# Side-chain replacements in a minibinder against an ArsR-type protein

The target is a bacterial HTH arsR-type domain-containing protein.

Target sequence: MDRLVHPDLKDVSLAAALHALADPVRLDIIARLVECPCLNASTACAGGTPKSTISNHLNVLRAAGLVITTIEGRERINRLRCADFDARFPGLLKSVLANKA

Starting binder sequence: SLVESESEKLFRKLLKVGAKEYKKLLKKGKLDDTDEVVDSFIKALKDNGVDDTYIGKAIISLLKNPDHREEVIDVFAEAAKKYADDDDDDDD

Modelled complex:
């Protein structure tokens, strides 16, 4: 299995974090992960979004330090890096989610 | 996607707007993190039609938060360095 690469949050710029948060599909994925902290790709998917598009969005979220993906049995499980992200960008995720919808 | 998305295009437009406003405020010697400076950035975003997007709303929310406004202004400062040639043409 290929190892997923997750950045050290000190290497993530605020601009990259904001870009990752500025897409309605990615915000929906994040909101789902807030409500249910360990989701595979199919359950992280909002209705109407193709699974290949969800995979690309997860790549962007991982690159921005928002998501960690682990292989657990036969599944890829996605979790928010809440503690690490909040330590790097205090209150950012909460502020962005408060403006969702 | 590795191809620039519509959201990425909107974010780049927002950065250029903020960079231009940053340069104006710097020239006036008014660059700090006061409510007046924040309002200038918010007005610039509204005047350029980028405030009513997901990224615009997020930026405005962060600018209104005293704990984050300096970080956002730093994003615009970095954008001002990146887009200097474009902004110089616009200042004529």
């Amino acid at each position: 299995m290929d190892r997923l690469v997750h950045p050290d949050l000190k290497d993530v710029s605020l601009a990259a974090a904001l870009h990752a948060l500025a897409d309605p599909v990615r915000l929906d994925i994040i909101a789902r992960l807030v409500e249910c902290p360990c989701l595979n790709a199919s359950t992280a998917c909002a209705g109407g979004t193709p699974k290949s598009t969800i995979s690309n969005h997860l790549n962007v979220l991982r690159a921005a330090g928002l998501v960690i993906t682990t292989i657990e049995g036969r599944e890829r499980i996605n979790r928010l890096r809440c503690a690490d992200f909040d330590a790097r960008f205090p209150g950012l995720l909460k502020s962005v989610l408060a403006n969702k919808a | 996607s590795l191809v620039e998305s519509e959201s990425e295009k909107l974010f780049r437009k927002l950065l250029k707007v903020g960079a231009k406003e940053y340069k104006k405020l710097l020239k006036k010697g008014k660059l700090d993190d006061t409510d007046e400076v924040v309002d200038s950035f918010i007005k610039a975003l509204k005047d350029n039609g980028v405030d009513d997007t997901y990224i615009g709303k997020a930026i405005i929310s962060l600018l209104k938060n005293p704990d984050h406004r300096e970080e956002v202004i730093d994003v615009f400062a970095e954008a001002a360095k990146k887009y200097a040639d474009d902004d110089d043409d616009d200042d004529d």

Every structure and outcome here is a computed prediction, not a laboratory measurement.

## Alanine in place of Ser5 and Glu8

Both replacements are in the binder's first helix, where Ser5 makes no steady target contact and Glu8 only grazes the target's His19. Introducing the two alanines is predicted to leave binding about the same. Neither holds a contact, so there was probably little to lose. The starting sequence remains the working design.

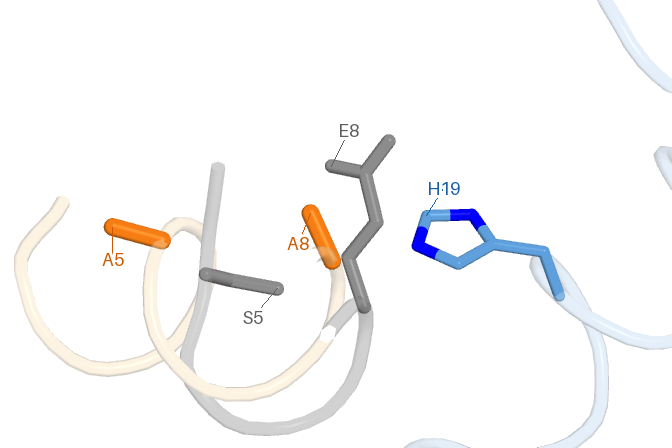
Alanine in place of Ser5 and Glu8, with target His19; old side chains are gray, new ones orange and target residues blue. In every panel, a dashed line is a polar contact in that particular model; the text follows the consensus of the predictions, so the two can differ.

## Phenylalanine in place of Tyr54, tyrosine in place of Ile59

In the binder's third helix, Tyr54 rests on target Leu27 and Ile59 on target Leu18. In silico, this pair should lower affinity sharply. No reliable pose emerges. Tyrosine may be too bulky beside Leu18, but the two replacements cannot be separated here.

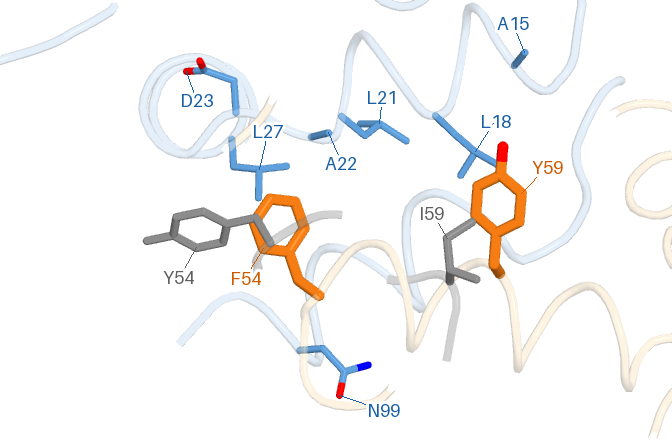
Phenylalanine in place of Tyr54 and tyrosine in place of Ile59, with target Leu18, Leu21 and Leu27.

## Serine in place of Phe11

Phe11, on the binder's first helix, lies against target Leu18 and His19. With serine, modelled engagement is weaker than in the working design. The binder cannot be placed with confidence, plausibly because a small polar group cannot cover the surface the ring buried.

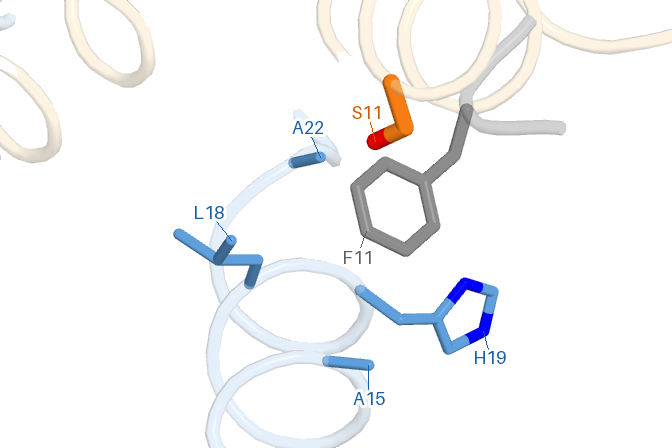
Serine in place of Phe11, with target Ala15, Leu18, His19 and Ala22.

## Tryptophan in place of Tyr54

This design enlarges the binder ring that meets target Leu27. Introducing tryptophan is expected to leave binding essentially unchanged. The indole keeps Leu27 and also reaches target Pro24, suggesting room for a larger ring but no advantage in it. Tyr54 stays.

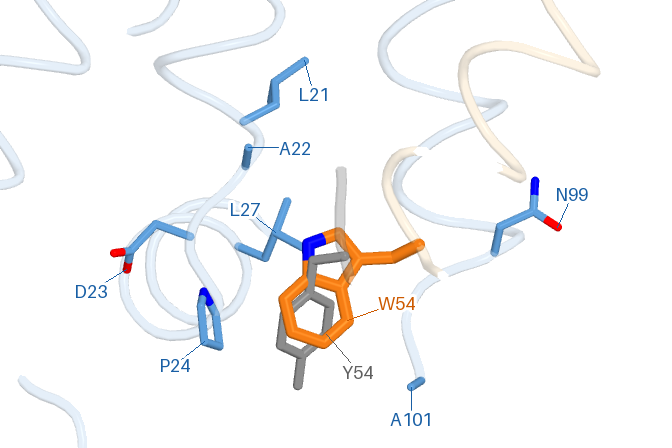
Tryptophan in place of Tyr54, with target Leu21, Pro24 and Leu27.

## Leucine in place of His68

His68 sits in a binder loop, touching target Pro90. By computation, leucine here should raise affinity. It keeps the proline contact and adds target Phe89, and a nonpolar side chain probably suits those two rings better than a polar imidazole does. This becomes the working design.

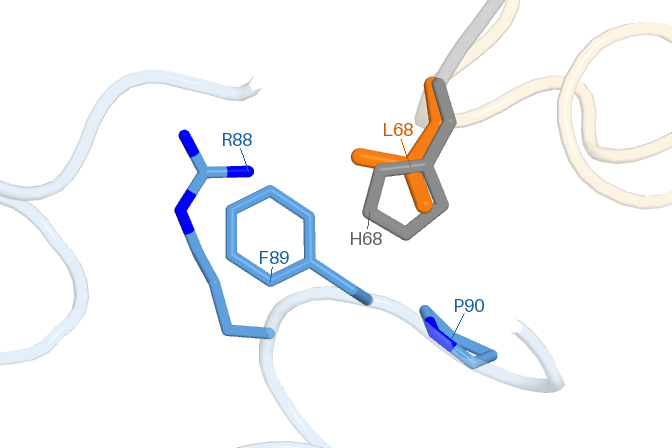
Leucine in place of His68, with target Arg88, Phe89 and Pro90, the old binder overlaid on the new pose.

## Alanine in place of Ser61 and Val72

The binder's Ser61, in helix 3, has no steady partner, while Val72, in helix 4, leans on target Leu14. Predicted engagement with both alanines is comparable to the working design. Ala72 hardly reaches Leu14, so that contact seems to matter little on its own. Neither replacement is kept.

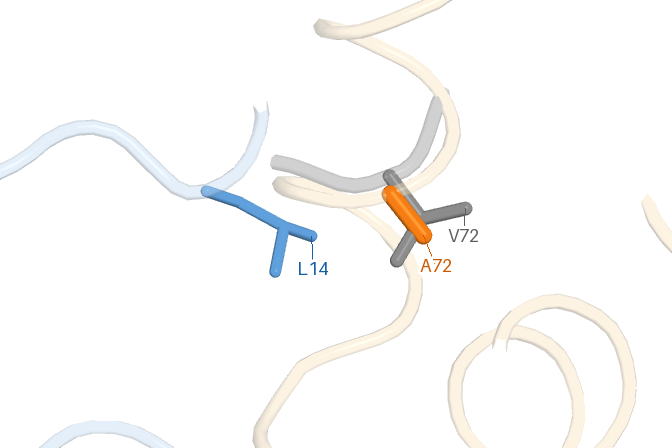
Alanine in place of Val72, with target Leu14.

## Glutamine in place of Glu8

In the working design, binder Glu8 lies near target Asp23, putting two negative charges together. Introducing glutamine is predicted to leave binding much as it is. The amide removes the like-charge pairing but only brushes target Ala22 and Asp23, which is apparently not enough. The working design is unchanged.

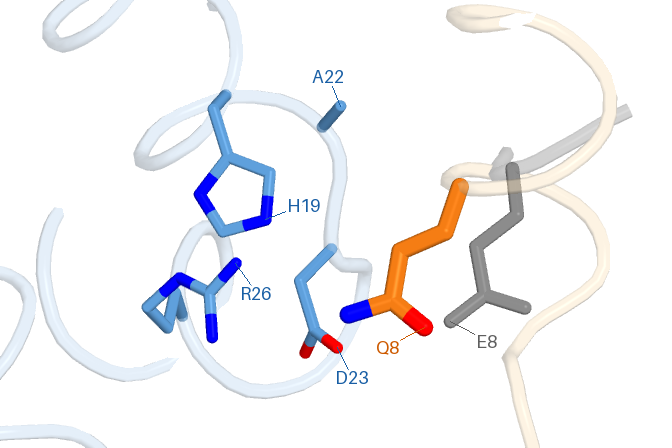
Glutamine in place of Glu8, with target His19, Ala22, Asp23 and Arg26.

## Glutamine in place of Glu8, alanine in place of Gly56

The same replacement beside target Asp23 now comes with one at binder Gly56, a helix 3 residue with no steady target contact. In silico, the pair should raise affinity.

Binder Gln8 now hydrogen-bonds to Asp23, and binder Tyr54 gains a hydrogen bond to the target's Leu21 backbone and a contact with its Lys100. Since glutamine alone was neutral, Ala56 appears to matter, although it makes no steady contact either. Alanine favors helix more than glycine does, so it may steady the segment carrying Tyr54. Both replacements are carried forward.

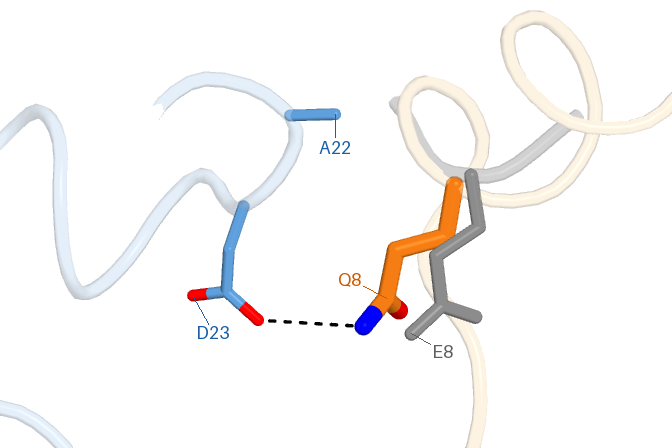
Glutamine in place of Glu8, with target Ala22 and Asp23.

## Tyrosine in place of Val75

Val75, in the binder's fourth helix, sits against target Leu14 and Ala15. Tyrosine reduces modelled engagement relative to the working design. It keeps both partners and adds target Leu18, so the contacts alone do not explain the loss. The ring may crowd a space better suited to valine.

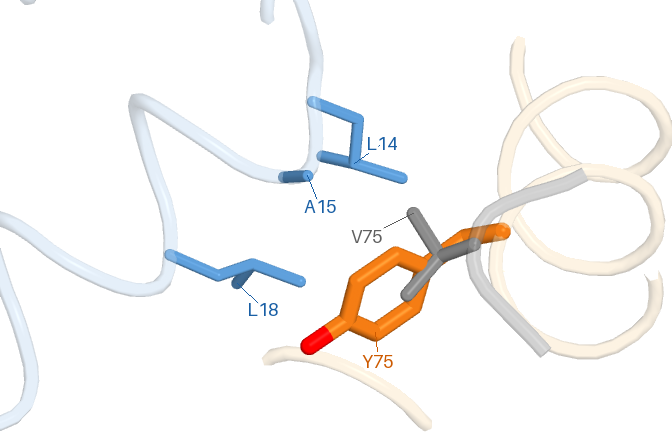
Tyrosine in place of Val75, with target Leu14, Ala15 and Leu18.

## Phenylalanine in place of Tyr54, aspartate in place of Ser61

Binder Tyr54 now bonds to the target's Leu21 backbone and touches its Leu27, Val96, Asn99 and Lys100, while binder Ser61 has no steady partner. Introducing both replacements is predicted to lower binding.

Asp61 hydrogen-bonds to target Ser95, and binder Asn65 to the backbone of target Pro90. However, Phe54 cannot bond to Leu21, and binder Gln8 loses its bond to target Asp23. The losses seem to outweigh the gains.

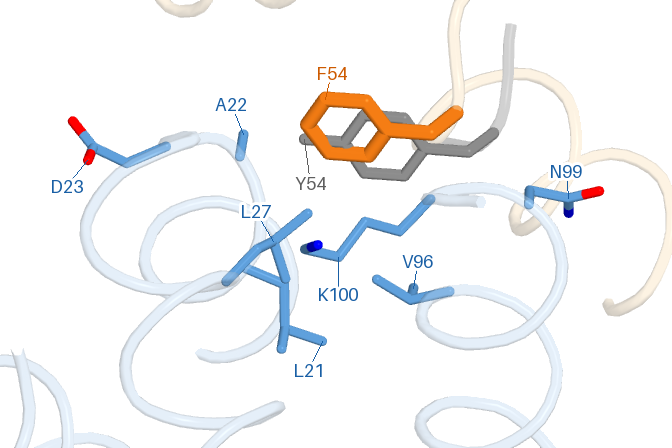
Phenylalanine in place of Tyr54, with target Leu21, Ala22, Leu27 and Asn99.

## Phenylalanine in place of Tyr54

This design removes only the binder hydroxyl that reaches the backbone of target Leu21. By computation, affinity should fall steeply. The ring contacts target Ala22, Leu27 and Val96, but the backbone bond is gone. Binder Gln8 also loses its bond to target Asp23, and binder Ser5 and Leu62 come away from target Pro24 and Leu14, respectively.

The hydroxyl probably helps set the whole pose. Tryptophan was tolerated here, but in a design that had not yet formed this bond.

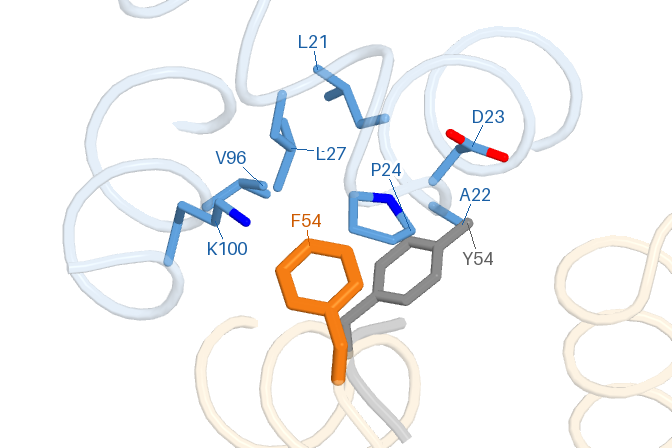
Phenylalanine in place of Tyr54, with target Leu21, Leu27 and Val96, the old binder overlaid on the new pose.

## Alanine in place of Ser5, glutamine in place of Glu71

Binder Ser5 now touches target Pro24. Glu71, in binder helix 4, rests on target Leu14 and forms a salt bridge with target Arg88. Predicted engagement with the pair is far below the working design.

Ala5 loses its contact and Gln71 holds only a hydrogen bond to Arg88. The hydrogen bonds from binder Gln8 and Tyr54 disappear too. Losing the charge pair is a plausible cause, though Ala5 may contribute.

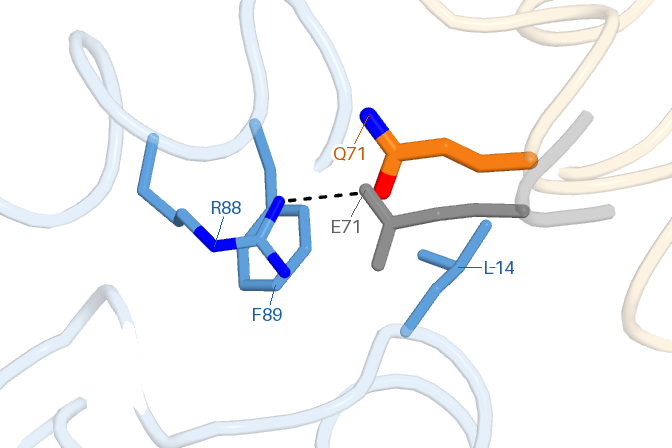
Glutamine in place of Glu71, with target Leu14, Arg88 and Phe89.

## Threonine in place of Ser7, phenylalanine in place of Tyr54

Ser7, in binder helix 1, skims target Ala22 and Pro24, while Tyr54 holds the target's Leu21 backbone. Introducing these replacements is expected to weaken binding greatly. Thr7 settles against Ala22, and Phe54 keeps all the tyrosine's packing partners but not its hydrogen bond, which again points to the hydroxyl.

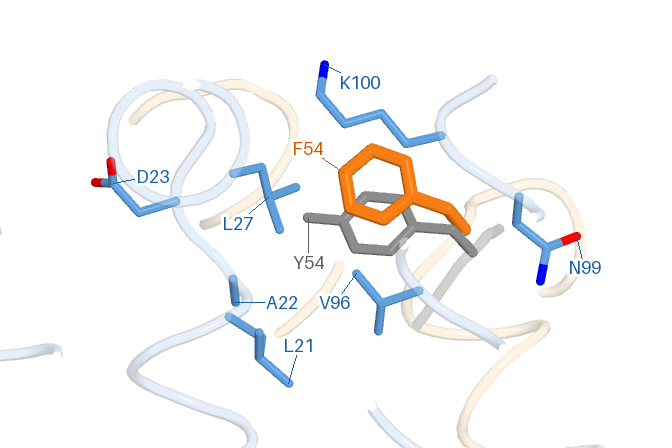
Phenylalanine in place of Tyr54, with target Leu21, Leu27, Val96, Asn99 and Lys100.

## Tyrosine in place of Phe11, threonine in place of Glu71

Binder Phe11 covers target Leu18 and Ala22, and binder Glu71 meets target Leu14 and Arg88. In silico, replacing both should lower affinity severely. There is no trustworthy pose to inspect. A hydroxyl on a nonpolar patch and a missing salt bridge could each be responsible.

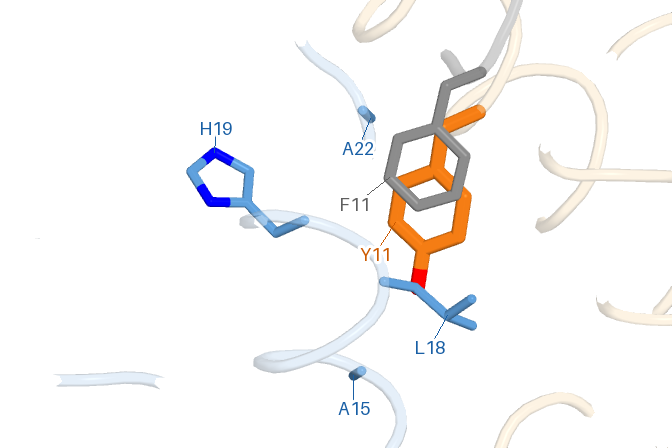
Tyrosine in place of Phe11, with target Ala15, Leu18, His19 and Ala22.

## Arginine in place of Ile59

Binder Ile59 makes a hydrophobic contact with target Leu18. With arginine, modelled engagement is greatly reduced. No dependable pose is found, probably because a long, charged side chain is costly to bury against leucine. Poor fit could also explain the earlier design with tyrosine here.

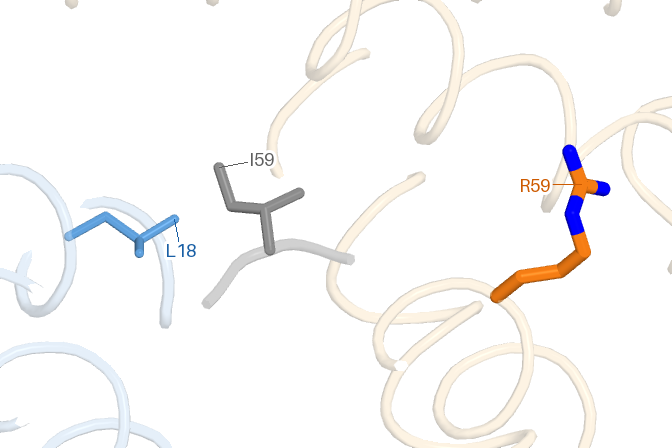
Arginine in place of Ile59, with target Leu18, the variant overlaid on the earlier design's pose.

## Phenylalanine in place of Tyr54 and Leu62

Along binder helix 3, Tyr54 bonds to target Leu21, and Leu62 touches target Leu14 and Leu92. Introducing both phenylalanines is predicted to lower binding sharply. Phe62 keeps only Leu92, and Phe54 only target Val96 and Asn99. Phe54 alone carries a large penalty, so this says little about position 62.

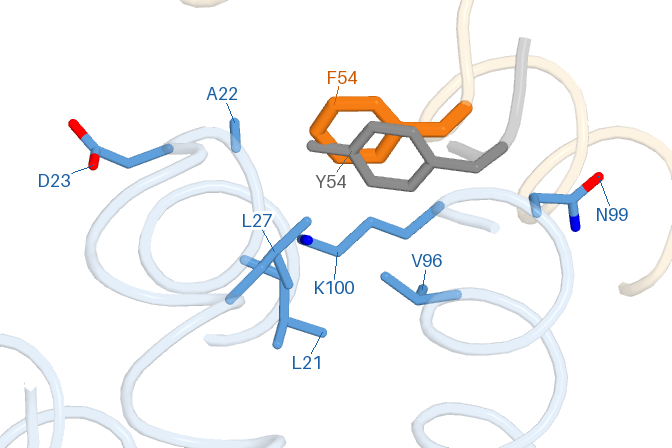
Phenylalanine in place of Tyr54, with target Leu21, Leu27, Val96 and Asn99.

## Methionine in place of Ile55 and Leu68

Ile55, in binder helix 3, now contacts target Leu21, and the binder's loop residue Leu68 lies on target Phe89 and Pro90. By computation, the two methionines should raise affinity.

Met55 spans target Leu18 and Leu21, while Met68 keeps only Pro90. A longer, flexible chain may fit the leucine pair better, but neither replacement is tested alone. Both enter the working design.

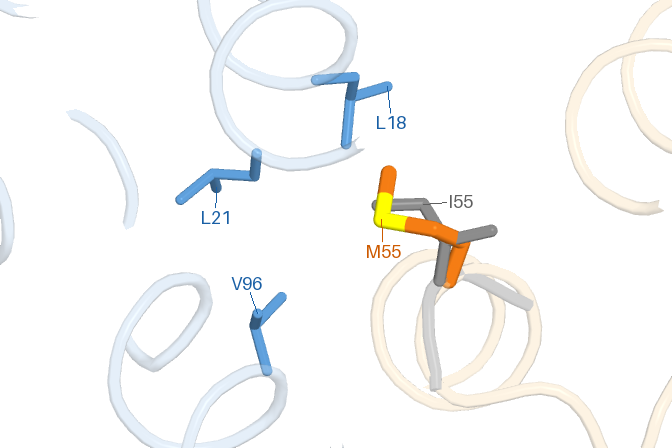
Methionine in place of Ile55, with target Leu18, Leu21 and Val96.

## Isoleucine in place of Ala58

Ala58, in binder helix 3, lightly touches target Leu92, Ser95 and Val96. Isoleucine reduces predicted engagement relative to the working design. It presses on Val96, but binder Tyr54 loses that residue and target Lys100, and binder Gln8 loses its hydrogen bond. The added bulk seems to displace more useful contacts.

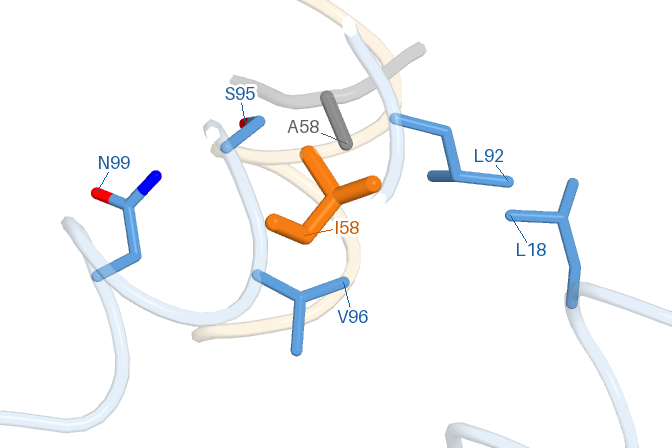
Isoleucine in place of Ala58, with target Leu92, Ser95 and Val96.

## What this target wants from a binder

The best design carries glutamine in place of Glu8, alanine in place of Gly56, and methionine in place of Ile55 and His68. It is predicted to bind far better than the start, with a confidently modelled interface.

Final binder sequence: SLVESESQKLFRKLLKVGAKEYKKLLKKGKLDDTDEVVDSFIKALKDNGVDDTYMAKAIISLLKNPDMREEVIDVFAEAAKKYADDDDDDDD

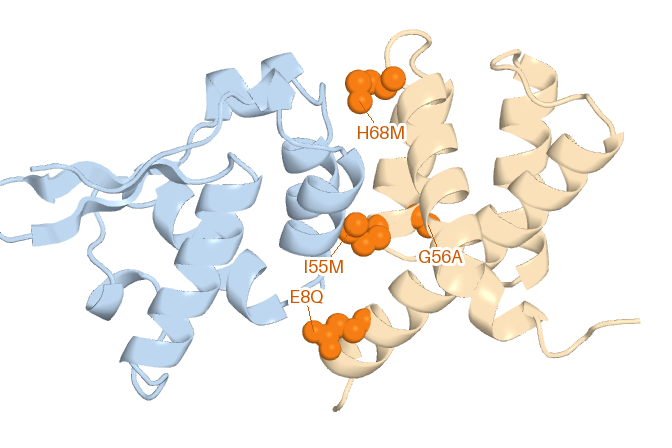
The final complex, with the target pale blue, the binder pale orange and side chains that differ from the start as orange spheres.

The predictions favor a close-fitting hydrophobic cover for the target's Leu14, Leu18 and Leu21. The binder supplies it with an aromatic ring at 11, methionine at 55 and aliphatic side chains at 59, 62 and 75. A nonpolar residue at binder position 68 suits target Pro90, and Ala56 may help indirectly.

Around that core, they favor three polar links from binder to target: Tyr54 to the Leu21 backbone, Gln8 to Asp23 and Glu71 to Arg88. The evidence is most direct for the tyrosine hydroxyl.

They disfavor removing that hydroxyl, putting serine at binder position 11 or arginine at 59, and adding bulk at 58 or 75. Designs that remove the charge at 71 also fare poorly, though each carries a second replacement. An extra contact is not enough to improve predicted binding, particularly when it comes at the expense of these links.